# Reading one face of an HD-GYP domain, one substitution at a time

Some protein surfaces ask for two opposite things at once. The target here is an HD-GYP domain-containing protein from Pseudomonadota, a family best known for breaking down the bacterial messenger cyclic di-GMP. The face in question is mostly helical. Greasy side chains (Ile27, Leu31, Ile50, Met54, Trp95) lie among positively charged ones (Lys39, Lys42, Lys49, Arg56), with Asp57 and His59 at one edge. A binder has to cover the grease without stranding its own charges or those of the target.

The binder is a nanobody, a single antibody domain that makes contact mainly through three loops, CDR1, CDR2 and CDR3. Every structure and every verdict on binding below is computed from a modelled interface; nothing has been measured.

The target's sequence: MDGSGYPRRLGEQDLGIAERVMAIADIFEALTAADRPYKAPKTLSESVKILVGMARDGHIDGQLLELFLSSGVYRQYAERFLRAAQIDEVDVAYWLRQMRCPA

The starting nanobody's sequence: QVQLQESGGGLVQSGGSLRLSCAASRNDIEFYLMGWYRQAPGNQRELVASITDNGLAMYVDSVKGRFTISRDIAENTVYLQMNSLNPEDTAVYYCKGSSDEGDDLNSYWGKGTQVTVSS

The two are predicted to dock like this:
């Protein structure tokens, strides 16, 4: 319950901001992980492009993705967990604009 | 150019199961995301489930626990196992493949397969 007295489905409204940002990070991790069998890991820029596509299609919360990108959390994750060869340049402002464009 | 073809639709009684398949005409295009959408008469097409090329599956709340998405990367094929079907699941089901060719994100859609759940 959310304090309003009405039952609601368990979903994004029930989760704290940290937990919802971690859900985006889980997808990001799945895209970039080097230890996945038979799959080449994505570079940082490829992963951001894909996350933007997912947000435009409604698979992930666009406002949380904007926070993930604009706050620099995506970069902090990349510096700790991605291989150096995966870390390339990302134009965040460009991708935030692309996320809001109709297809 | 790639073509997506759905199969496995049909008529089933409430509580029943169906398994949908969607195959790409080419194995050399890489889809970072494949998914299933559905459209009932008079409604907009809506997302049902999706899966990344690394195997991360995502579902809308209305199908969680009843539907399972999977894919065969080598055969460029995505599946949707649909259990515990009810009449509200009746729709045309469309396969979607998303690729990142060039600077643009490209979407490819199948022609759809009818699923009808009788009460």
């Amino acid at each position: 319950m959310d304090g309003s007295g009405y039952p609601r489905r368990l979903g994004e409204q029930d989760l704290g901001i940290a937990e919802r940002v971690m859900a985006i990070a889980d997808i990001f991790e799945a895209l970039t992980a080097a230890d996945r069998p038979y799959k080449a890991p994505k570079t940082l820029s490829e992963s951001v492009k894909i996350l933007v596509g997912m947000a435009r299609d409604g698979h992930i919360d666009g406002q949380l993705l904007e926070l993930f990108l604009s706050s620099g959390v995506y970069r902090q994750y990349a510096e700790r967990f991605l291989r150096a060869a995966q870390i390339d340049e990302v134009d965040v402002a460009y991708w935030l604009r692309q996320m809001r464009c109709p297809a | 150019q790639v073509q997506l073809q759905e199969s496995g639709g049909g008529l089933v009684q409430s509580g029943g199961s169906l398994r949908l398949s969607c195959a790409a005409s080419r194995n050399d295009i890489e889809f970072y995301l494949m998914g299933w959408y559905r459209q009932a008469p008079g409604n907009q097409r809506e997302l049902v489930a999706s899966i990344t090329d690394n195997g991360l599956a995502m579902y809308v709340d209305s199908v969680k626990g009843r539907f399972t998405i999977s894919r065969d990367i080598a055969e460029n094929t995505v599946y949707l196992q649909m259990n515990s079907l009810n009449p509200e699941d009746t729709a045309v089901y469309y396969c979607k493949g998303s690729s990142d060719e060039g600077d643009d994100l490209n979407s490819y859609w199948g022609k759809g397969t009818q699923v009808t759940v009788s009460s």

Residues are numbered sequentially along each chain. Each candidate is built on the running best and compared with it.

## 1. Asp53 and Asp100

What's the predicted effect of p.Asp53His/p.Asp100Leu on binding to the target? Negative, and by a large margin, so the starting design remains the running best. In that design, Asp53 in CDR2 forms a salt bridge with the target's Lys42, while Asp100 in CDR3 packs against Lys49 and hydrogen-bonds to it through its backbone. The model gives no reliable placement for the new side chains. Histidine is a poor substitute for an acid facing a lysine, which may be part of the problem, but the pair can't be separated.

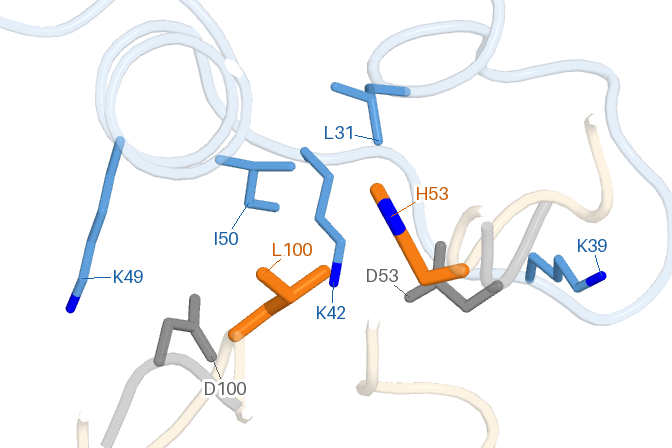
p.Asp53His and p.Asp100Leu laid onto the earlier design's pose, near target residues Lys42 and Lys49, with the old side chains in gray, the new ones in orange and the target's residues in blue. Here and below, any dashes link polar atoms that lie close in one sampled model; the description keeps to bonds found in a majority of the models.

## 2. Leu33 and Ser50

Does the p.Leu33Pro/p.Ser50Pro variant bind the target less well than the running best? Yes, the prediction is far less well, and the starting design stays in place. Leu33, in CDR1, packs on the target's Met54 and His59. Ser50, at the start of CDR2, hydrogen-bonds to His59. With both prolines in, the modelled interface is too uncertain to read. Proline stiffens the backbone and has no hydroxyl to offer, so either position could plausibly be at fault.

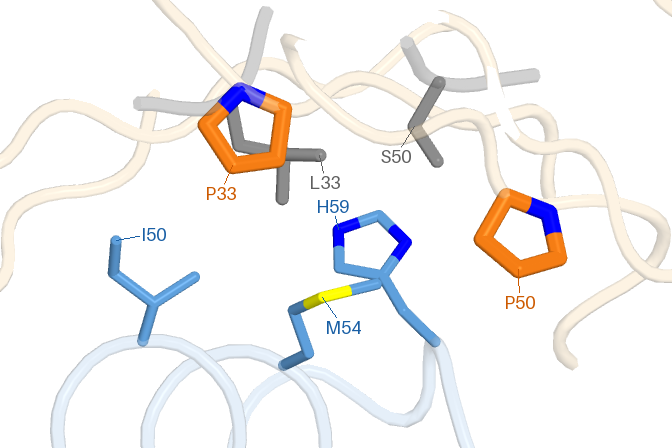
p.Leu33Pro and p.Ser50Pro, with target residues Ile50, Met54 and His59.

## 3. Asn54 and Gly102

Would p.Asn54Arg/p.Gly102Glu be considered an affinity-maturing change? No, it is predicted to erode affinity severely, and the running best is unchanged. Asn54, in CDR2, packs on the target's Ala30 and its side chain hydrogen-bonds to that residue's backbone. Gly102, in CDR3, uses its own backbone to hydrogen-bond to Lys49. Neither replacement settles into a dependable position. Arginine puts a positive charge where the old residue touched a small greasy one, a likely handicap, though glutamate may share the blame.

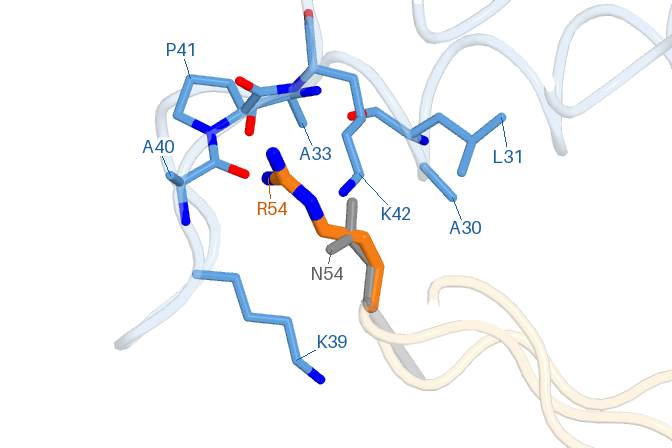
p.Asn54Arg laid onto the earlier design's pose, with target residues including Ala30, Leu31, Lys39 and Lys42.

## 4. Ser50 alone

In the computational model, does p.Ser50Ala tighten or loosen the complex with the target? It loosens the complex, and badly, so the candidate is dropped. This substitution stands alone, which makes it informative. Ser50 hydrogen-bonds to the target's His59, and alanine is nearly the same size but lacks the hydroxyl. The model can't place the variant with confidence. The likeliest reading is that the lost polar group matters here.

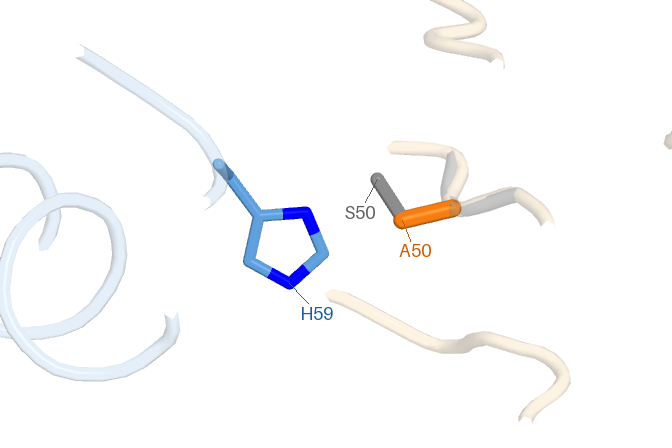
p.Ser50Ala laid onto the earlier design's pose, beside the target's His59.

## 5. Tyr32

Would you kindly tell me whether the p.Tyr32Asp variant is a gain or a loss for predicted binding, in your view? Seemingly neither; it ranks about level, and the running best is kept. Tyr32, in CDR1, packs on the target's Ile50. Asp32 still touches Ile50 and adds a salt bridge with Lys42, but the whole pose shifts. The binder's Tyr37 gains a hydrogen bond to Asp57 and Leu33 loses His59. Asp100 swaps its backbone hydrogen bond to Lys49 for a salt bridge, and now sits near the like-charged Glu46. The gains and losses seem to cancel.

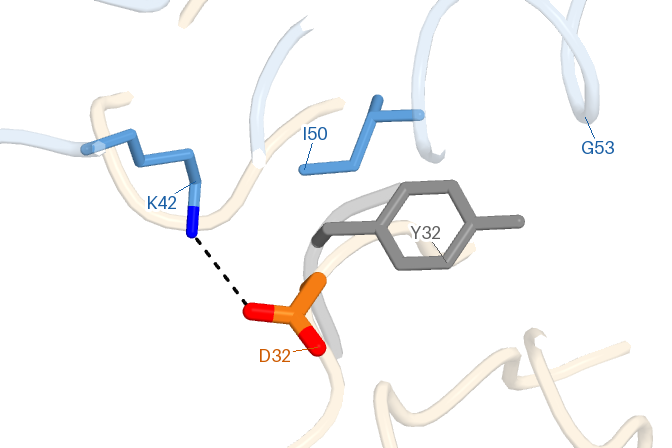
p.Tyr32Asp, with target residues Lys42, Ile50 and Gly53.

## 6. Ser50 with Leu105

What's the predicted effect of p.Ser50Ala/p.Leu105Ser on binding? Negative, again by a wide margin, and the starting design holds. Ser50 is the residue that hydrogen-bonds to the target's His59; Leu105, late in CDR3, packs on Lys49. The modelled pose is too unsure to show what the new residues do. Since p.Ser50Ala is just as damaging on its own, this result says little about serine at position 105.

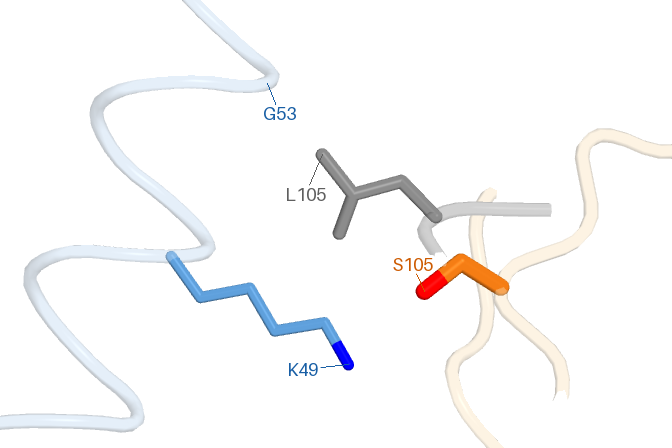
p.Leu105Ser laid onto the earlier design's pose, with target residues Lys49 and Gly53.

## 7. Ser50 with Asn54

Does the p.Ser50Ala/p.Asn54Pro variant bind the target less well than the running best? Yes, far less well by prediction, and nothing is carried forward. The two CDR2 residues being replaced hydrogen-bond to the target's His59 and to the backbone of Ala30, respectively. No trustworthy pose emerges for their replacements. The alanine could account for the whole drop, as it does alone, so proline at position 54 remains unjudged.

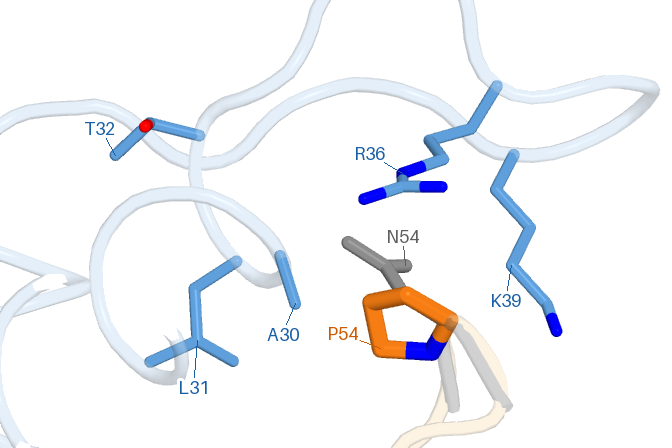
p.Asn54Pro laid onto the earlier design's pose, with target residues including Ala30, Leu31 and Lys39.

## 8. Ser107

Would p.Ser107Ala be considered an affinity-maturing change? No, predicted affinity stays flat, and the running best does not change. Ser107 sits at the end of CDR3 and has no lasting contact with the target; nor does the alanine. Elsewhere, the binder's Met58 picks up packing on Ile27 while Asp100 loses its packing on Lys49. A residue that doesn't touch the target would be expected to have little direct influence.

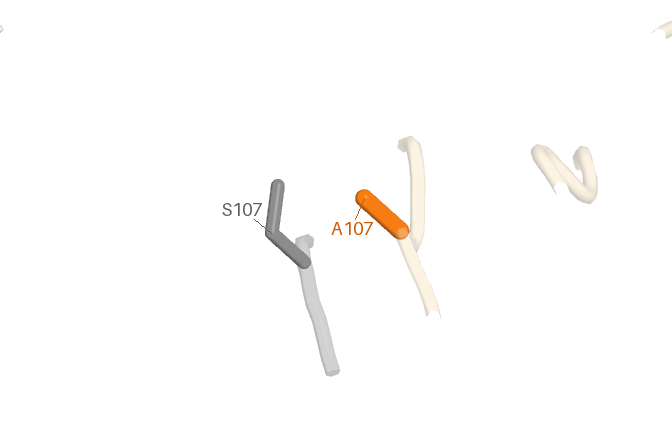
p.Ser107Ala, with no target residue close enough to be drawn.

## 9. Asp53 with Leu105

In the computational model, does p.Asp53Gly/p.Leu105Ile tighten or loosen the complex? It loosens the complex greatly, and the starting design stays. Asp53 holds the target's Lys42 in a salt bridge, and Leu105 packs on Lys49. The model can't settle on a position for either new residue. Glycine has no side chain to carry a charge, so losing the partner for Lys42 is a reasonable suspect, but the isoleucine came along with it.

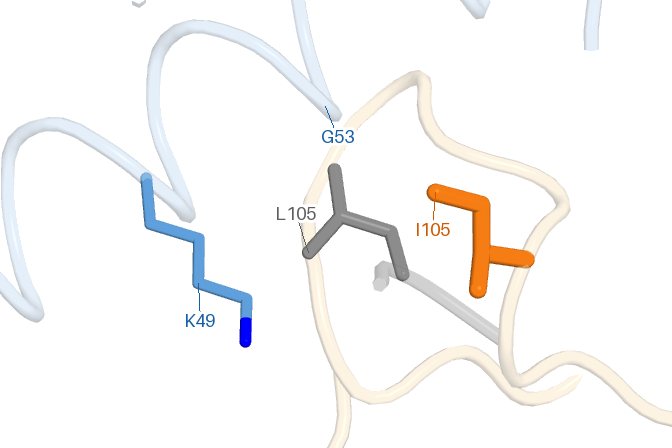
p.Leu105Ile laid onto the earlier design's pose, with target residues Lys49 and Gly53.

## 10. Leu56 and Ser98

Would you kindly tell me whether the p.Leu56Arg/p.Ser98Asn variant is a gain or a loss for predicted binding? Seemingly a loss, a plain one, so it is set aside. Leu56, in CDR2, packs on the target's Ile27 and Ala30; Ser98, in CDR3, only grazes Asp57. In the variant, Arg56 packs on Ala23 and Ile27 and forms a salt bridge with Asp26, while Asn98 hydrogen-bonds to Asp57. The pose also shifts. On paper these contacts look richer, so they don't explain the loss.

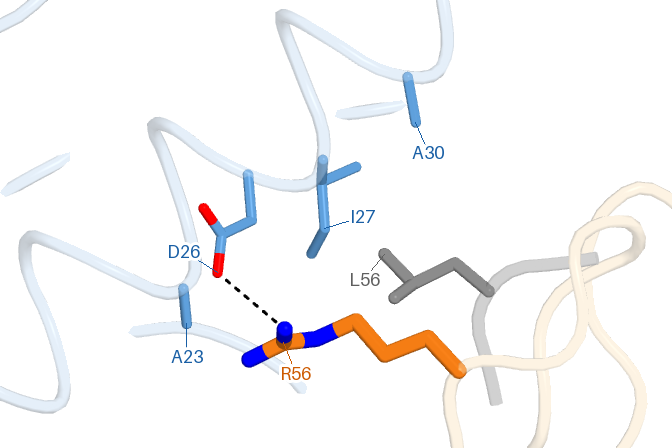
p.Leu56Arg, with target residues Ala23, Asp26, Ile27 and Ala30.

## 11. Leu105 alone

What's the predicted effect of p.Leu105Ala on binding? Negative, plainly though not drastically, and the running best survives. Here position 105 is tested by itself. Leucine packs on the target's Lys49; the placement of alanine is too uncertain to interpret. Alanine is much smaller, so it probably covers less of the surface.

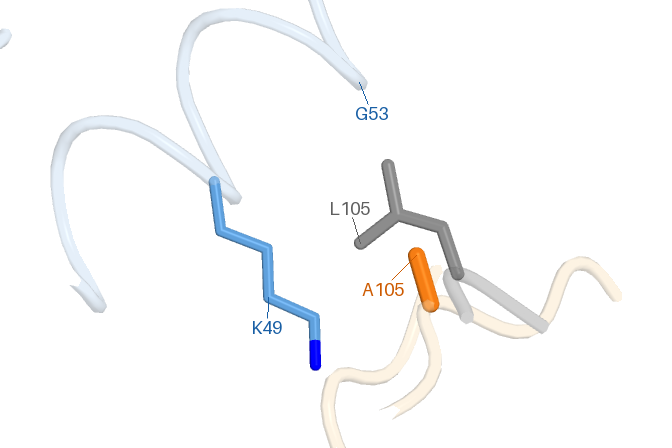
p.Leu105Ala, with target residues Lys49 and Gly53.

## 12. Asp100 and Asp103

Does the p.Asp100Val/p.Asp103Asn variant bind the target less well than the running best? No, it is predicted to bind better, and it becomes the new running best. Val100 keeps the packing on the target's Lys49 but gives up the backbone hydrogen bond that Asp100 made. Asp103, also in CDR3, had only a marginal contact with Lys49; Asn103 hydrogen-bonds to it and packs on Trp95. The binder's Leu105 now reaches Trp95 too. That extra cover over a large aromatic residue may be what helps, though the two substitutions can't be credited separately.

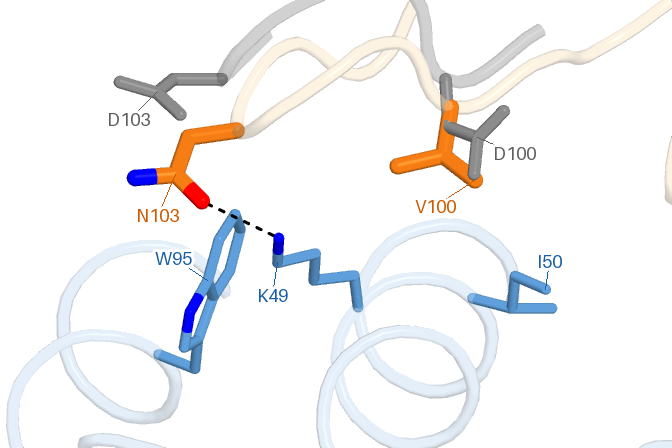
p.Asp100Val and p.Asp103Asn, with target residues Lys49, Ile50 and Trp95.

## 13. Asn54 alone

Would p.Asn54Phe be considered an affinity-maturing change? Yes, it is predicted to mature affinity, by a large step, and it joins Val100 and Asn103 in the running best. The side-chain hydrogen bond to the backbone of the target's Ala30 goes, and Phe54 packs on Ile27, Ala30 and Leu31 instead. Around it, the binder's Glu30 gains a salt bridge with Lys42, and Tyr32 extends over Gly53 and Met54. Asp53 releases Lys42, Leu47 loses His59 and Met58 loses Met54. A big aromatic side chain probably suits this greasy patch better than a small polar one.

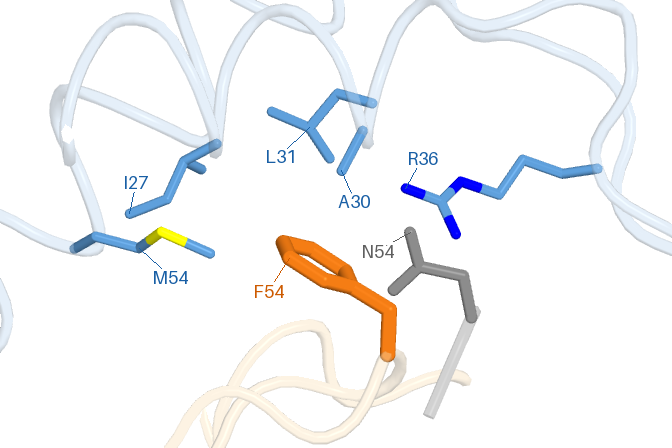
p.Asn54Phe, with target residues Ile27, Ala30, Leu31, Arg36 and Met54.

## 14. Tyr32 with Leu56

In the computational model, does p.Tyr32Lys/p.Leu56Trp tighten or loosen the complex? It loosens the complex heavily, and the running best stands. Tyr32 now packs on the target's Ile50, Gly53 and Met54, and Leu56 packs on Ile27. Neither new side chain can be located with any assurance. Lysine swaps an aromatic ring for a charged chain over a largely greasy patch, a likely cost, but tryptophan's share is unknown.

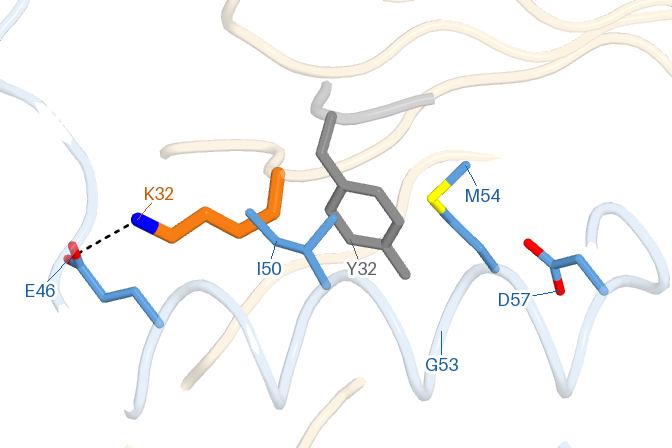
p.Tyr32Lys, with target residues Glu46, Ile50, Gly53, Met54 and Asp57.

## 15. Tyr32 with Ser50

Would you kindly tell me whether the p.Tyr32Asn/p.Ser50Leu variant is a gain or a loss for predicted binding? Seemingly a loss, and a large one, so it goes no further. Tyr32 covers the target's Ile50, Gly53 and Met54, and Ser50 hydrogen-bonds to His59. The variant's pose is too doubtful to trace what replaces them. Leucine, like alanine before it, has no hydroxyl for His59, which may be enough to hurt; asparagine's part can't be isolated.

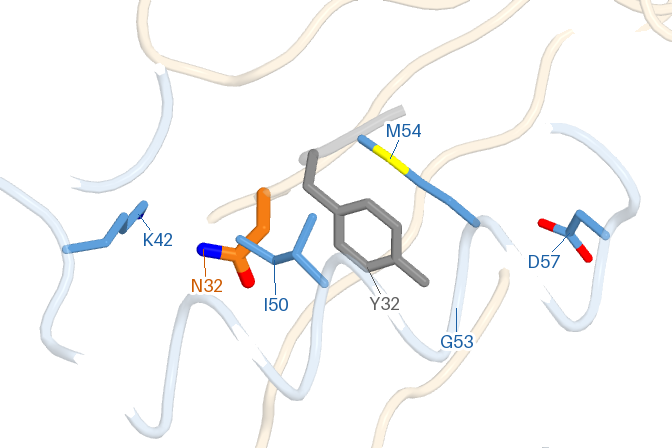
p.Tyr32Asn, with target residues Lys42, Ile50, Gly53, Met54 and Asp57.

## 16. Tyr32 alone, in the new background

What's the predicted effect of p.Tyr32Asp on binding now? Negative, and strongly so, although the same substitution was level in the starting design. The running best is retained. Asp32 again pairs with the target's Lys42 and touches Ile50, but the contacts with Gly53 and Met54 disappear and the pose shifts. Glu30 loses Lys42, Leu33 loses its packing on Asp57, and Tyr37 loses its hydrogen bond to that residue's backbone. Asp53 regains Lys42, Leu47 regains His59, and Phe54 packs on Arg36. Tyrosine's ring probably has more to lose here because it covers more than it did at the start.

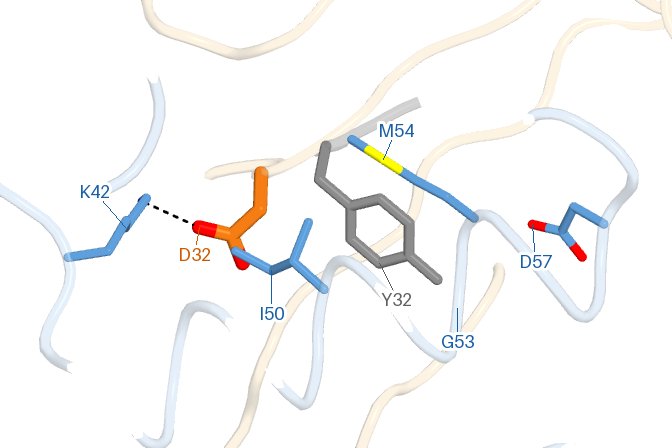
p.Tyr32Asp in the later design, with target residues Lys42, Ile50, Gly53, Met54 and Asp57.

## 17. Tyr32 with Asn103

Does the p.Tyr32Val/p.Asn103Arg variant bind the target less well than the running best? Yes, much less well by prediction, and the running best is untouched. Tyr32 packs on the target's Ile50, Gly53 and Met54; Asn103 hydrogen-bonds to Lys49 and packs on Trp95. The model yields no firm position for valine or arginine. Arginine brings a positive charge towards Lys49, a plausible source of repulsion, while valine is greasy but smaller than tyrosine and has no ring. Either could be responsible.

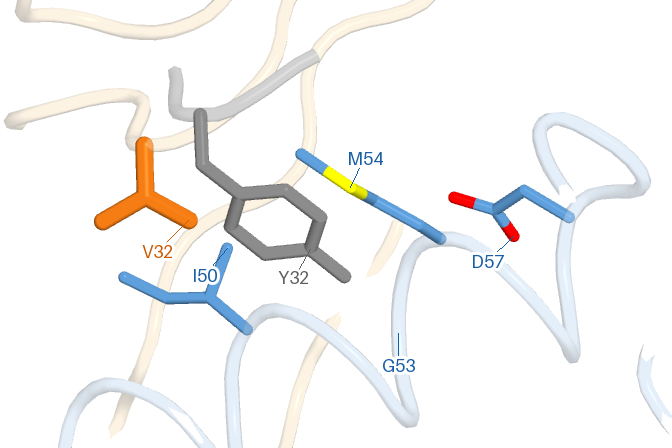
p.Tyr32Val, with target residues Ile50, Gly53, Met54 and Asp57.

## 18. Ser50 with Leu56

Would p.Ser50Gly/p.Leu56Val be considered an affinity-maturing change? No, it is predicted to erode affinity by a wide margin, and the running best is unchanged. Gly50 keeps only a faint contact with the target's His59, and Val56 has no stable contact where Leu56 packed on Ile27. Tyr32 also loses Gly53 and Met54, and Leu33 loses Asp57. Leu47 regains His59, Asp53 regains Lys42 and Met58 regains Met54, evidently without making up the difference. Both new side chains are smaller, which fits the thinner contact.

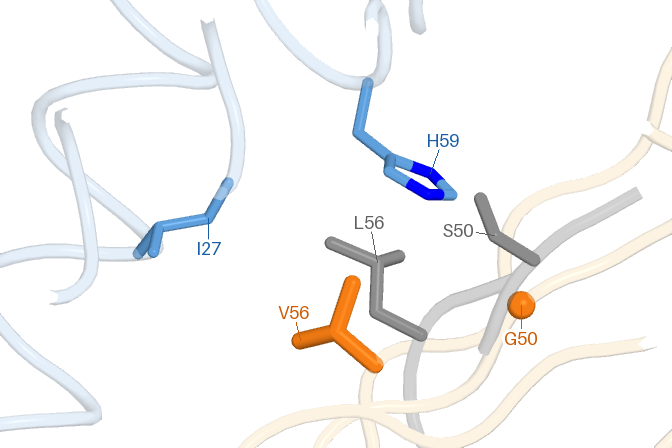
p.Ser50Gly and p.Leu56Val, with target residues Ile27 and His59.

## The best design overall

The overall best is the candidate from section 13, which carries p.Asn54Phe, p.Asp100Val and p.Asp103Asn. It is predicted to bind far better than the starting design, and its modelled interface is a confident one.

The final nanobody's sequence: QVQLQESGGGLVQSGGSLRLSCAASRNDIEFYLMGWYRQAPGNQRELVASITDFGLAMYVDSVKGRFTISRDIAENTVYLQMNSLNPEDTAVYYCKGSSVEGNDLNSYWGKGTQVTVSS

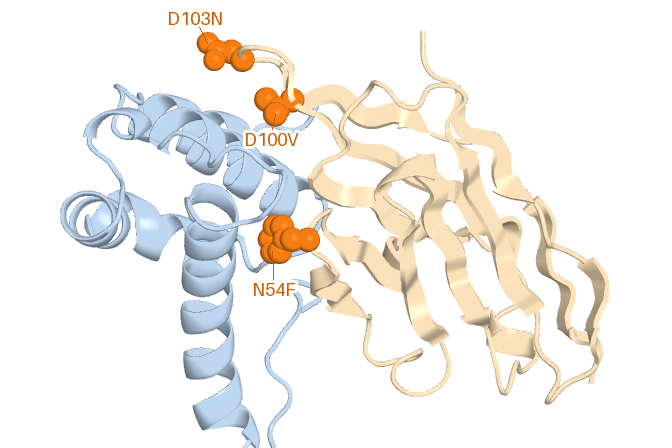
The whole final complex, with the target in pale blue, the binder in pale orange and the side chains that differ from the start as orange spheres.

## What this target wants from a binder

The predictions favor a large aromatic side chain at position 54, set against the target's Ile27, Ala30 and Leu31. This is the clearest lesson, because phenylalanine was tested alone. Arginine and proline failed there, but only in company.

Position 50 calls for serine, small and able to hydrogen-bond to His59. Alanine fails by itself, and proline, leucine and glycine all fail in pairs. Position 32 favors tyrosine once Phe54 is present: aspartate alone is then costly, and lysine, asparagine and valine fail in combinations. In the starting design, aspartate was tolerated.

In CDR3, leucine at 105 is worth keeping, since alanine alone is worse. Valine at 100 and asparagine at 103 work as a pair beside Lys49 and Trp95, with their separate shares unknown. Arginine at 103 looks risky so close to a lysine. Leucine at 56 also seems best left alone, though each alternative there came with a second change.

An acid at 53 is a sensible choice, since it pairs with Lys39 in the final model and both replacements failed, again only in pairs. What the predictions advise against is trimming greasy contacts, removing the hydroxyl that faces His59, or adding positive charge near the target's lysines.